Redesigning a nanobody against a Wzt C-terminal domain-containing protein

The target is a Wzt C-terminal domain-containing protein from Anaerolineae, possibly a single domain of it: MDKKTDGLSFDPSEPLHQFRAFFEEPGEDAAAPEEVRVERLLLTPLDGGRLLDVEVHLTRFRFRPHVIVLVLNEAGEEVASVDVIEPVLPHLSFTLHLPPPHQGRYTLRAEVLYPTPEHMPKTPAEQRLSRGELKPLPPMRVVHRVEEAFEV

The starting nanobody, numbered sequentially along its chain, is: QVQLVESGGGLVQTGDSLRLSCAASGETSSIYVMGWFRQAPGKERELVAALDWSSGRTYYADFAKGRFTISRDNAKNMLYLRMSSLKPEDTAVYYCAALTARYTGGQLTLTIYWGQGTQVTVSS

The predicted pose of the binder on its target:
């Protein structure tokens, strides 16, 4: 059963794996913040352009990032967005709800962000104890950005 | 916010059975996995069992297979762990945990919540 909220539909992939991953130490080959990239950005317009299915594939990371996904119309105005705070797995999947007119040229932008160095947690374990959105976000920096144009 | 309260721990004998319970309250509609971890003195915390809240699929650590059963009460936000054939090496603090996904104000937050733990002691 999908969870449905205003502007976003989210169906967690691999729920049991995500649960286990909260306690796993990152592998030695997991990327430092400066090296995390959006390796693939996939999009599929659905339902006549009312929905946009999005997959973001990140470099396996040592610290959980903040990921912003935006949809901009031809005039450069934001029409849909989601901030994903500290995803556990490097593969993100969700559906954005696009407002009318459901036609035209758009840009999907994905950004990977981390706190500035002085605000970074000392270890990946510190992130496991975070209570999420209730804390104000520290100053953030973008470490990688990708864009994908599409038409509906 | 989600709050988790464990109960059912105690002192038992080798070979006994015990049922742990975890009551979830608060924003429970955000929960998509619940499970149990344990931590024995001087050891690292380890996953015991987990349950996918929507599908009902389960996961068990190797040491738990065949002896432990994770389940939920469909009418309530309760998670259970039935432990049978208990051994002294099962002695640990058992923690309930819930993985949540919450979308508000344009932000999707994935967060894990913990209970305070319940002590299980298995004597010879």
């Amino acid at each position: 059963m999908d969870k449905k909220t205003d502007g976003l539909s989210f169906d967690p992939s691999e729920p049991l794996h995500q649960f286990r991953a909260f306690f796993e130490e990152p592998g030695e080959d997991a990327a430092a913040p400066e090296e995390v990239r959006v390796e693939r950005l996939l999009l599929t317009p659905l339902d006549g352009g009312r929905l946009l299915d999005v997959e973001v594939h990140l470099t396996r990371f040592r610290f959980r990032p903040h990921v912003i996904v935006l949809v901009l119309n031809e005039a450069g105005e934001e029409v849909a967005s989601v901030d994903v705070i500290e995803p556990v797995l490097p593969h993100l999947s969700f559906t954005l709800h696009l407002p009318p007119p459901h036609q035209g040229r758009y840009t999907l932008r994905a950004e990977v962000l981390y706190p500035t160095p002085e605000h970074m947690p000392k270890t990946p374990a510190e992130q496991r104890l975070s209570r999420g959105e209730l804390k104000p976000l520290p100053p953030m920096r973008v470490v990688h950005r990708v864009e994908e144009a599409f038409e509906v | 916010q989600v709050q988790l309260v464990e109960s059912g721990g105690g002192l038992v004998q080798t070979g006994d059975s015990l049922r742990l319970s975890c009551a979830a309250s608060g924003e429970t509609s955000s929960i998509y996995v619940m499970g149990w971890f344990r931590q024995a003195p001087g050891k690292e915390r380890e996953l015991v069992a987990a349950l996918d809240w929507s599908s009902g699929r389960t996961y068990y650590a190797d040491f738990a297979k065949g002896r432990f059963t994770i389940s939920r009460d469909n009418a309530k936000n309760m998670l259970y762990l039935r432990m049978s054939s208990l051994k002294p090496e099962d002695t640990a603090v058992y923690y309930c945990a819930a993985l949540t996904a919450r979308y508000t104000g344009g932000q999707l937050t994935l967060t894990i919540y913990w209970g305070q733990g319940t002590q299980v002691t298995v004597s010879s």

All structures and binding outcomes here are computed predictions, not measurements.

What does D52M do in the nanobody's CDR2, where Asp52 rests against the target's helical Pro15 and Leu16? Prediction: the variant binds much more weakly than the starting design, which remains the baseline. No reliable pose emerges. Methionine looks a natural partner for two nonpolar residues, so the loss suggests that the acidic group matters in a way the contacts do not show.

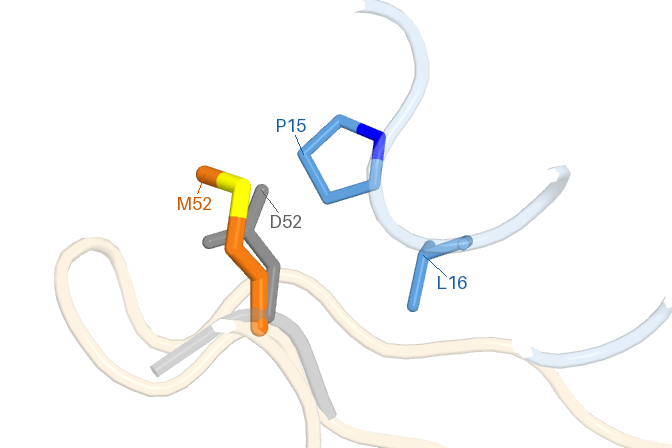
D52M is overlaid on the baseline pose near Pro15 and Leu16, with the old side chain in gray, the new one in orange and target residues in blue. In every panel, a dashed line is a polar contact in that particular model; the discussion ignores those that don't recur across predictions.

How does Y103F fare in CDR3, where the nanobody's Tyr103 lies against the target's strand residues Thr5, Leu8 and Val82? Prediction: it is inferior by the score and is dropped. The model cannot place this variant with confidence. Only a hydroxyl has gone, so that group may suit a partly exposed position, although it has no evident hydrogen bond to the target.

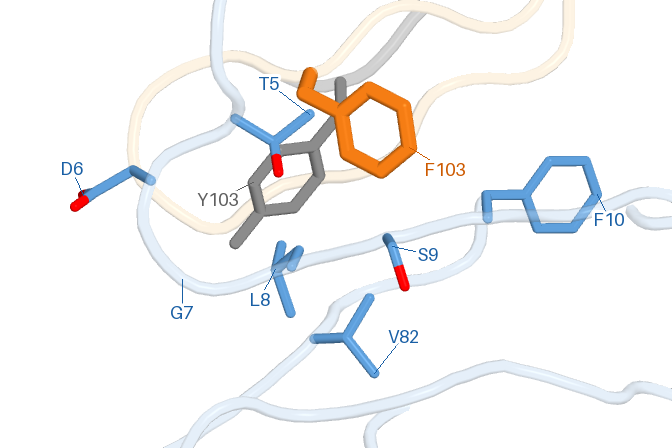
Y103F is shown with target residues including Thr5, Leu8, Phe10 and Val82.

What about Y32Q in CDR1? The nanobody's Tyr32 touches the target's Pro12 and Pro15 and forms a hydrogen bond with its Gln18. Prediction: the substitution severely impairs binding and is set aside. The pose becomes uncertain. Glutamine can form hydrogen bonds too, but it lacks the flat aromatic face that probably suits the proline rings.

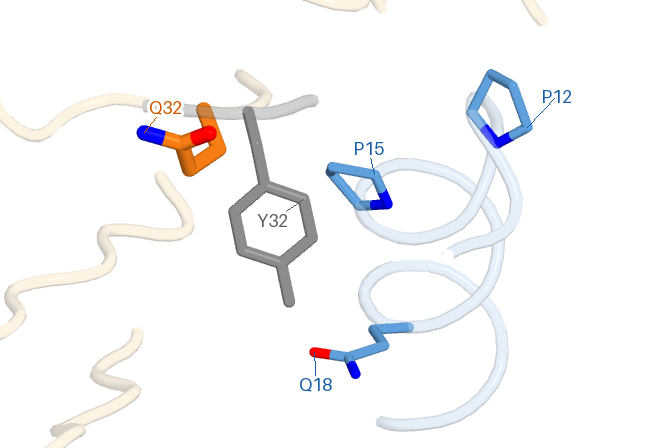
Y32Q appears beside the target's Pro12, Pro15 and Gln18.

What happens with G35V, at a CDR1 glycine that only grazes the target's Phe19? Prediction: binding is far weaker, so the baseline keeps glycine. No dependable complex is found. The nanobody's Val33, Phe37, Ala50 and Ala97 already surround Phe19, and a branched side chain may fill space that the ring needs.

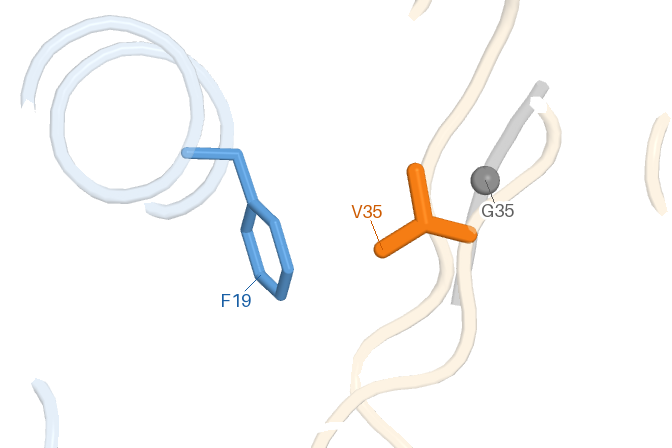
G35V is drawn with the target's Phe19.

The next round brings I112S to CDR3, where the nanobody's Ile112 leans on the target's helical Phe22. How does it compare? Prediction: it is far inferior by the score and is discarded. Its placement on the target is unresolved. Small, polar serine probably leaves bare an aromatic surface that isoleucine covers well.

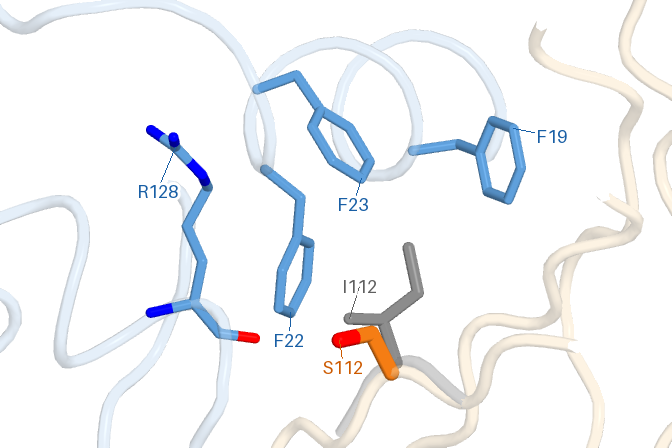
I112S is laid onto the baseline pose near the target's Phe19, Phe22, Phe23 and Arg128.

What is the effect of G106H, given that Gly106 in CDR3 forms a backbone-to-backbone hydrogen bond with the target's strand residue Asp83? Prediction: the variant binds more weakly, and glycine stays. There is no trustworthy pose to inspect. Histidine could make the same backbone bond in principle, but glycine may allow a bend or a close approach that a bulky residue resists.

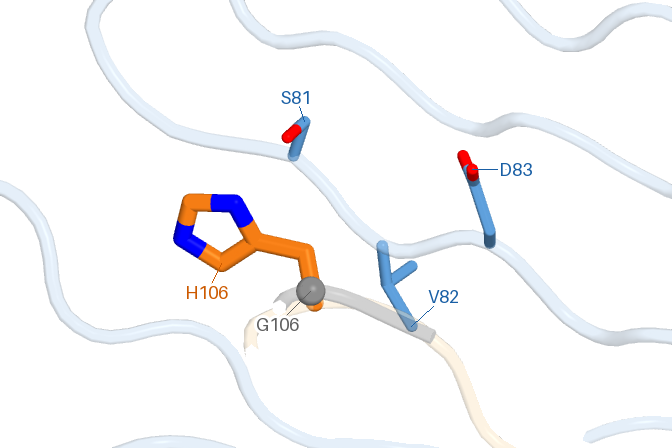
G106H is shown alongside the target's Ser81, Val82 and Asp83.

How does I31M behave in CDR1, where the nanobody's Ile31 just brushes the target's Lys3? Prediction: it greatly impairs binding and is not kept. The model settles on no convincing arrangement. Such a faint contact does not explain the loss, though isoleucine may help shape the loop whose Ser29 and Ser30 form hydrogen bonds with Lys3.

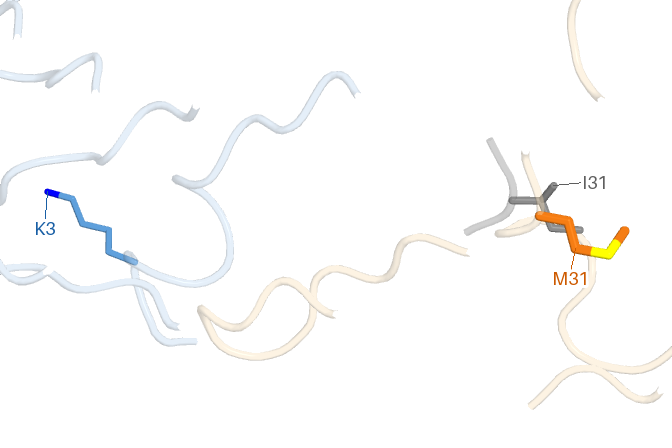
I31M appears with the target's Lys3.

What does G35D do at the nanobody glycine that sits at the fringe of the target's Phe19? Prediction: this variant is far inferior by the score, leaving the baseline unchanged. Again the pose is unreliable. Burying a charge beside an aromatic ring would be costly, but since nonpolar valine also fares badly, lack of room is the simpler inference.

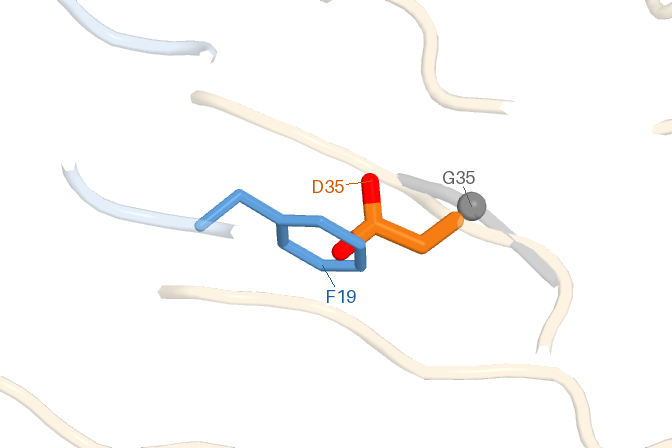
G35D is overlaid on the baseline pose next to the target's Phe19.

What comes of A101F in CDR3, where the nanobody's small Ala101 touches the target's strand residue Phe10? Prediction: the variant binds more tightly and becomes the baseline. Phe101 keeps the contact with Phe10 and also reaches the target's Pro12. Elsewhere, the nanobody's Arg45, Leu99 and Leu110 lose contact with Phe23, Phe22 and Phe10, respectively. The new ring probably fills nonpolar space that alanine leaves open, enough to outweigh those losses.

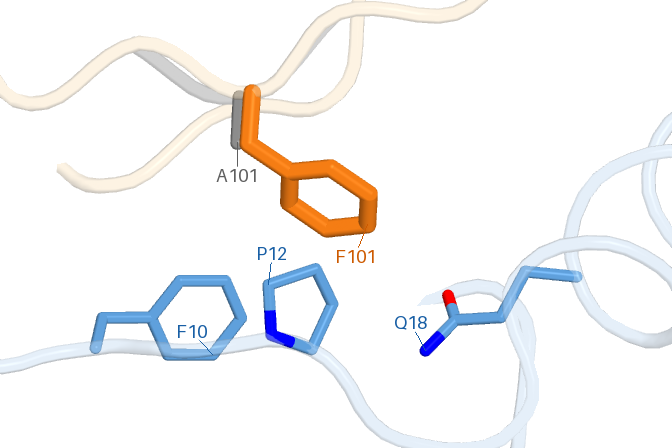
A101F is shown among the target's Phe10, Pro12 and Gln18.

How does L108I compare with this baseline? Leu108 in CDR3 nestles against the target's Phe10 and Val84, while its backbone forms hydrogen bonds with Asp83 and Ile85. Prediction: binding is much weaker, so leucine stays. Ile108 retains those interactions and adds the target's Leu8 and Val82. The nanobody's Tyr103 loses Val82, while its Leu99 gains Phe22 and its Tyr113 gains Gly132. The contacts do not explain so large a drop, but isoleucine branches closer to the backbone and may strain the fit against the strand.

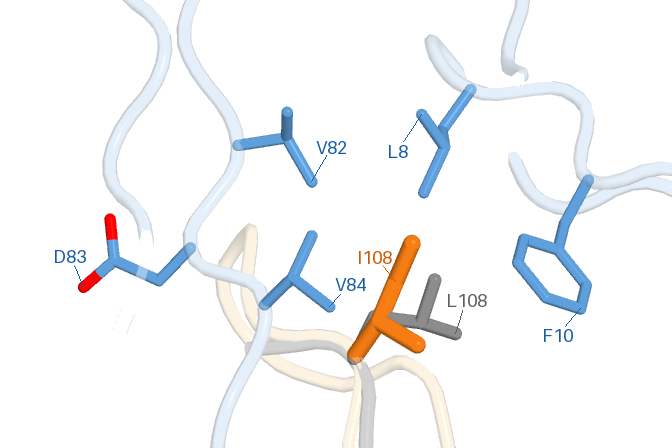
L108I is drawn with the target's Leu8, Phe10, Val82, Asp83 and Val84.

What follows from A50E in CDR2, where the nanobody's Ala50 sits against the target's Phe19? Prediction: the substitution impairs binding heavily and is dropped. No credible pose results. Glutamate brings both bulk and charge to the nonpolar pocket around Phe19, and either could be responsible.

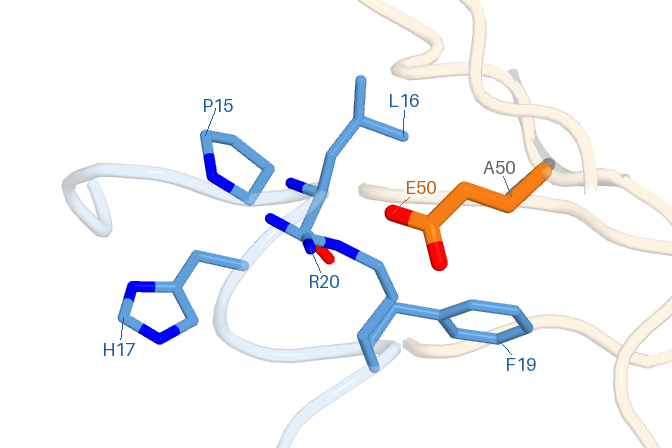
A50E is laid onto the baseline pose near the target's Pro15, Leu16, His17, Phe19 and Arg20.

What about Y59K, at the CDR2 tyrosine that lies along the target's helical Arg20? Prediction: it is far inferior by the score, and tyrosine remains. The nanobody shifts on the target, and Lys59 makes only a glancing contact with Leu16. An aromatic ring is a good partner for arginine, whereas lysine offers no flat face and may repel its positive charge.

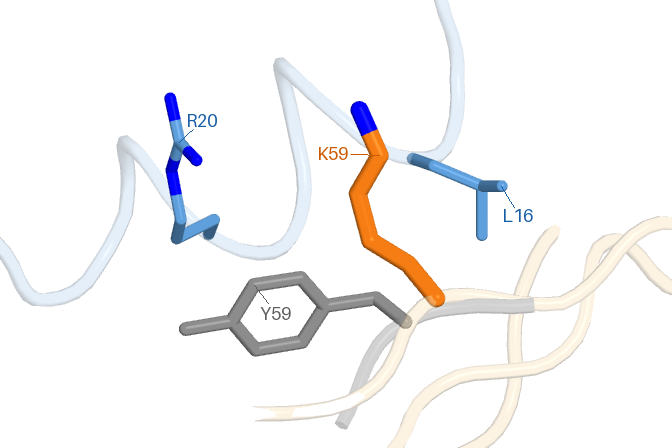
Y59K appears beside the target's Leu16 and Arg20.

How does D52E fare at the CDR2 aspartate that touches the target's Pro15 and Leu16? Prediction: it improves binding and joins A101F in the baseline. Glu52 touches the same residues, and the nanobody's Gln107 loses its contact with Asp83, so the contacts offer no clear explanation. Glutamate may place the charge better near the start of the helix, where acidic groups are often favorable. That would also fit the poor result with uncharged methionine.

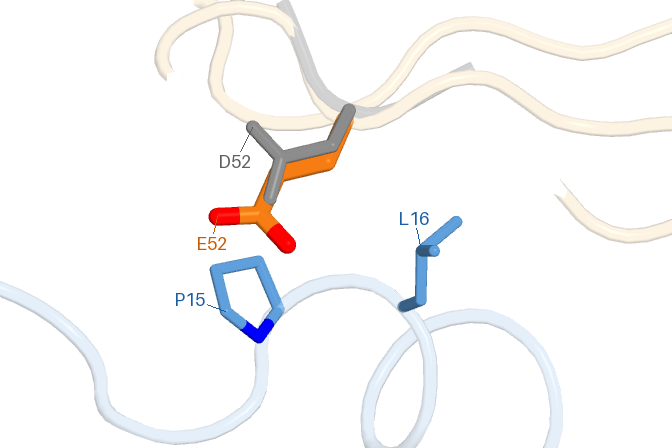
D52E is shown with the target's Pro15 and Leu16.

What does L110F do in CDR3, where the nanobody's Leu110 now contacts the target's Phe22 and Val88? Prediction: the variant binds far more weakly and is set aside. Phe110 meets Phe10 and Pro87 instead. The nanobody's Val33, Phe101 and Ile112 lose Leu16, Gln18 and Phe19, respectively, while its Tyr32 regains Pro15 and the hydrogen bond to Gln18, and its Gln107 regains Asp83. The ring seems to fit leucine's space poorly, unsettling the packing along the helix.

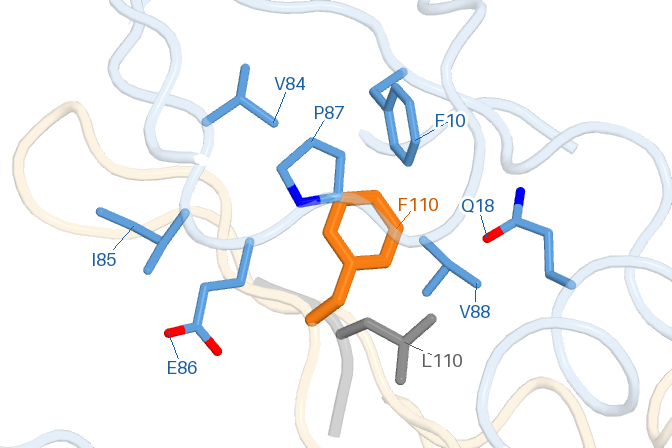
L110F is drawn with target residues including Phe10, Gln18, Pro87 and Val88.

What is the effect of T111Q, where Thr111 in CDR3 touches Gly132 of the target? Prediction: it is superior by the score and is carried forward with A101F and D52E. Gln111 only skims the target's loop residue Arg131, and the nanobody's Leu99 and Phe101 both lose contact with Gln18. These changes do not account for the gain. A flexible polar side chain may simply sit more comfortably at this edge of the interface.

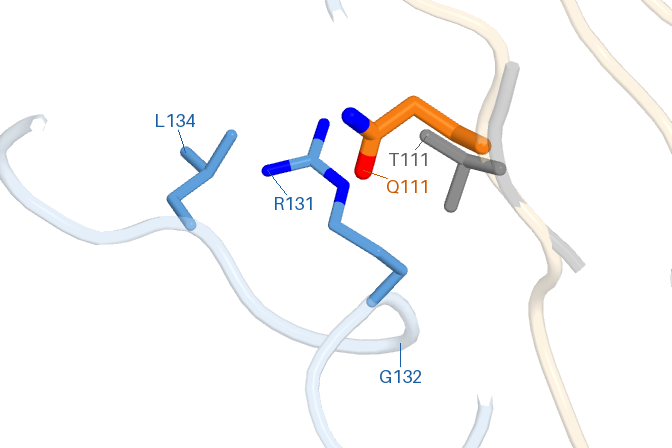
T111Q appears near the target's Arg131, Gly132 and Leu134.

How does F101I compare, given that the nanobody's Phe101 spans the target's Phe10 and Pro12? Prediction: binding is greatly impaired, so phenylalanine stays. Ile101 holds Phe10 but no longer reaches Pro12. The nanobody's Val33 loses Leu16 and its Leu110 loses Phe22, although its Leu47 picks up Phe19 and Arg20 and its Gln107 picks up Asp83. Nonpolar character alone appears insufficient here, and the ring's reach and flat shape probably matter.

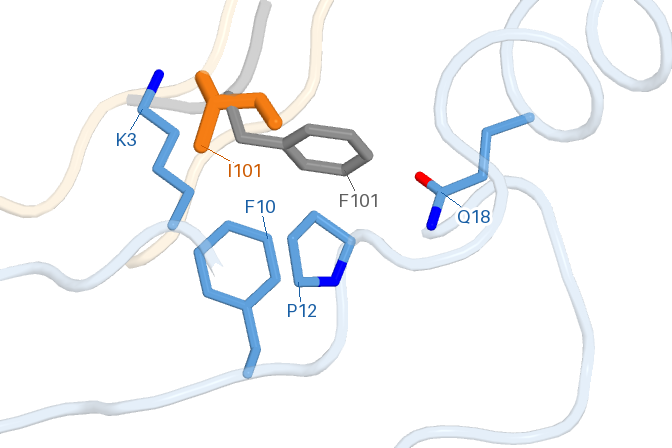
F101I is shown with the target's Lys3, Phe10, Pro12 and Gln18.

What happens with Y59W, now that Tyr59 in CDR2 touches the target's Leu16 as well as Arg20? Prediction: the two designs are about level by the score, and the baseline keeps tyrosine. Trp59 stays on Arg20 but loses Leu16, while the nanobody's Leu47 gains Phe19. Taken with the lysine result, this suggests that an aromatic face is what counts, with no benefit from a larger ring.

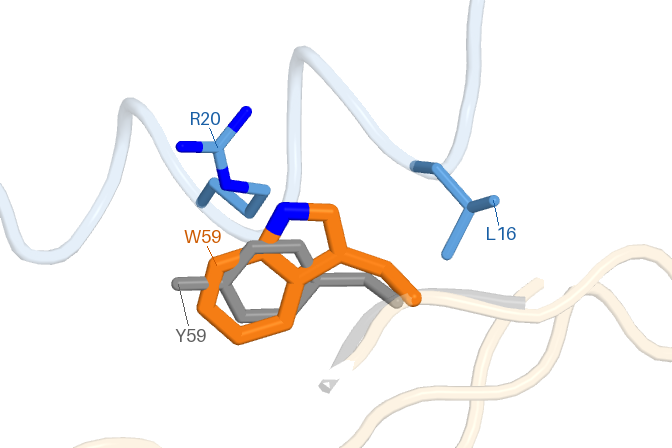
Y59W is drawn beside the target's Leu16 and Arg20.

What comes of F101G, at the CDR3 phenylalanine that covers the target's Phe10 and Pro12? Prediction: the variant binds much more weakly and is discarded. The model finds no secure pose. Glycine removes the side chain altogether and may also loosen the loop. Like the alanine and isoleucine results, this points to the value of a ring here.

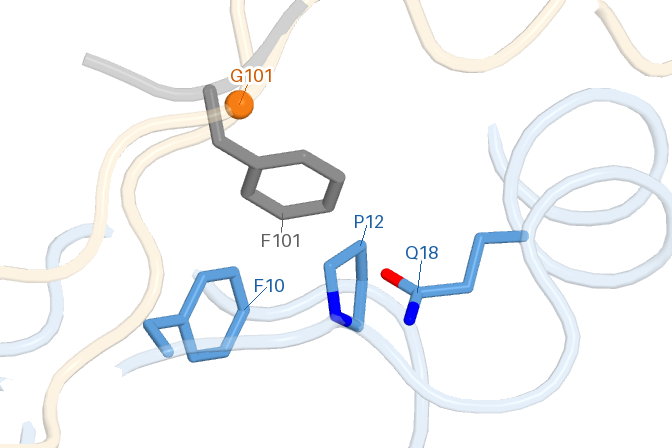
F101G is overlaid on the baseline pose near the target's Phe10, Pro12 and Gln18.

The best design overall carries D52E, A101F and T111Q. It has a confidently modelled interface and is predicted to bind far more tightly than the starting nanobody. Its sequence is: QVQLVESGGGLVQTGDSLRLSCAASGETSSIYVMGWFRQAPGKERELVAALEWSSGRTYYADFAKGRFTISRDNAKNMLYLRMSSLKPEDTAVYYCAALTFRYTGGQLTLQIYWGQGTQVTVSS

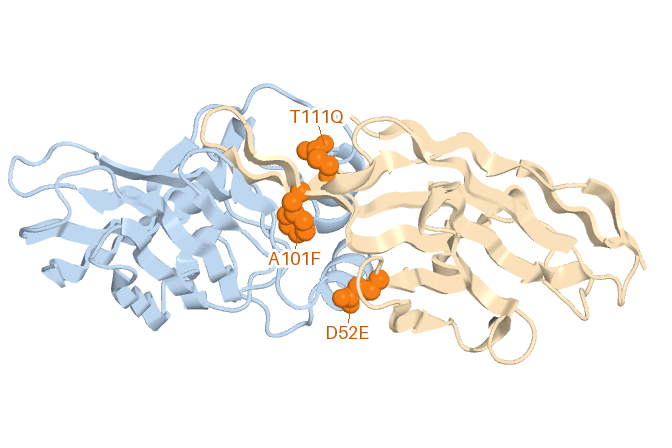
The whole final complex shows the target in pale blue and the nanobody in pale orange, with side chains that differ from the start as orange spheres.

The predictions favor a binder that covers the target's helix with closely fitted nonpolar residues. The nanobody's Val33, Phe37, Ala50, Ala97, Leu99 and Ile112 surround the target's Phe19, while its Leu110, Ile112 and Trp114 extend that cover over Phe22 and Phe23. Near Phe19, the favored residues are glycine at nanobody position 35 and alanine at 50. Toward the start of the helix, the predictions favor glutamate at 52 beside the target's Pro15, tyrosine at 32 against Pro12, and tyrosine or tryptophan at 59 against Arg20.

Along the target's strands, they favor a CDR3 that pairs its backbone with Asp83 and Ile85 through Gly106 and Leu108. The nanobody also does best with phenylalanine at 101 across the target's Phe10 and Pro12, and tyrosine at 103 against Thr5 and Leu8. Isoleucine at 31 and glutamine at 111 are preferred for reasons the contacts leave unclear.

The changes to avoid are added bulk or charge around the target's Phe19, a small polar residue against its Phe22, lysine facing its Arg20, and loss of the nanobody's acid at 52 or its rings at 32 and 101. Even conservative substitutions at Tyr103, Leu108 and Leu110 are predicted to weaken binding, so this target appears to reward exact shape as well as suitable chemistry.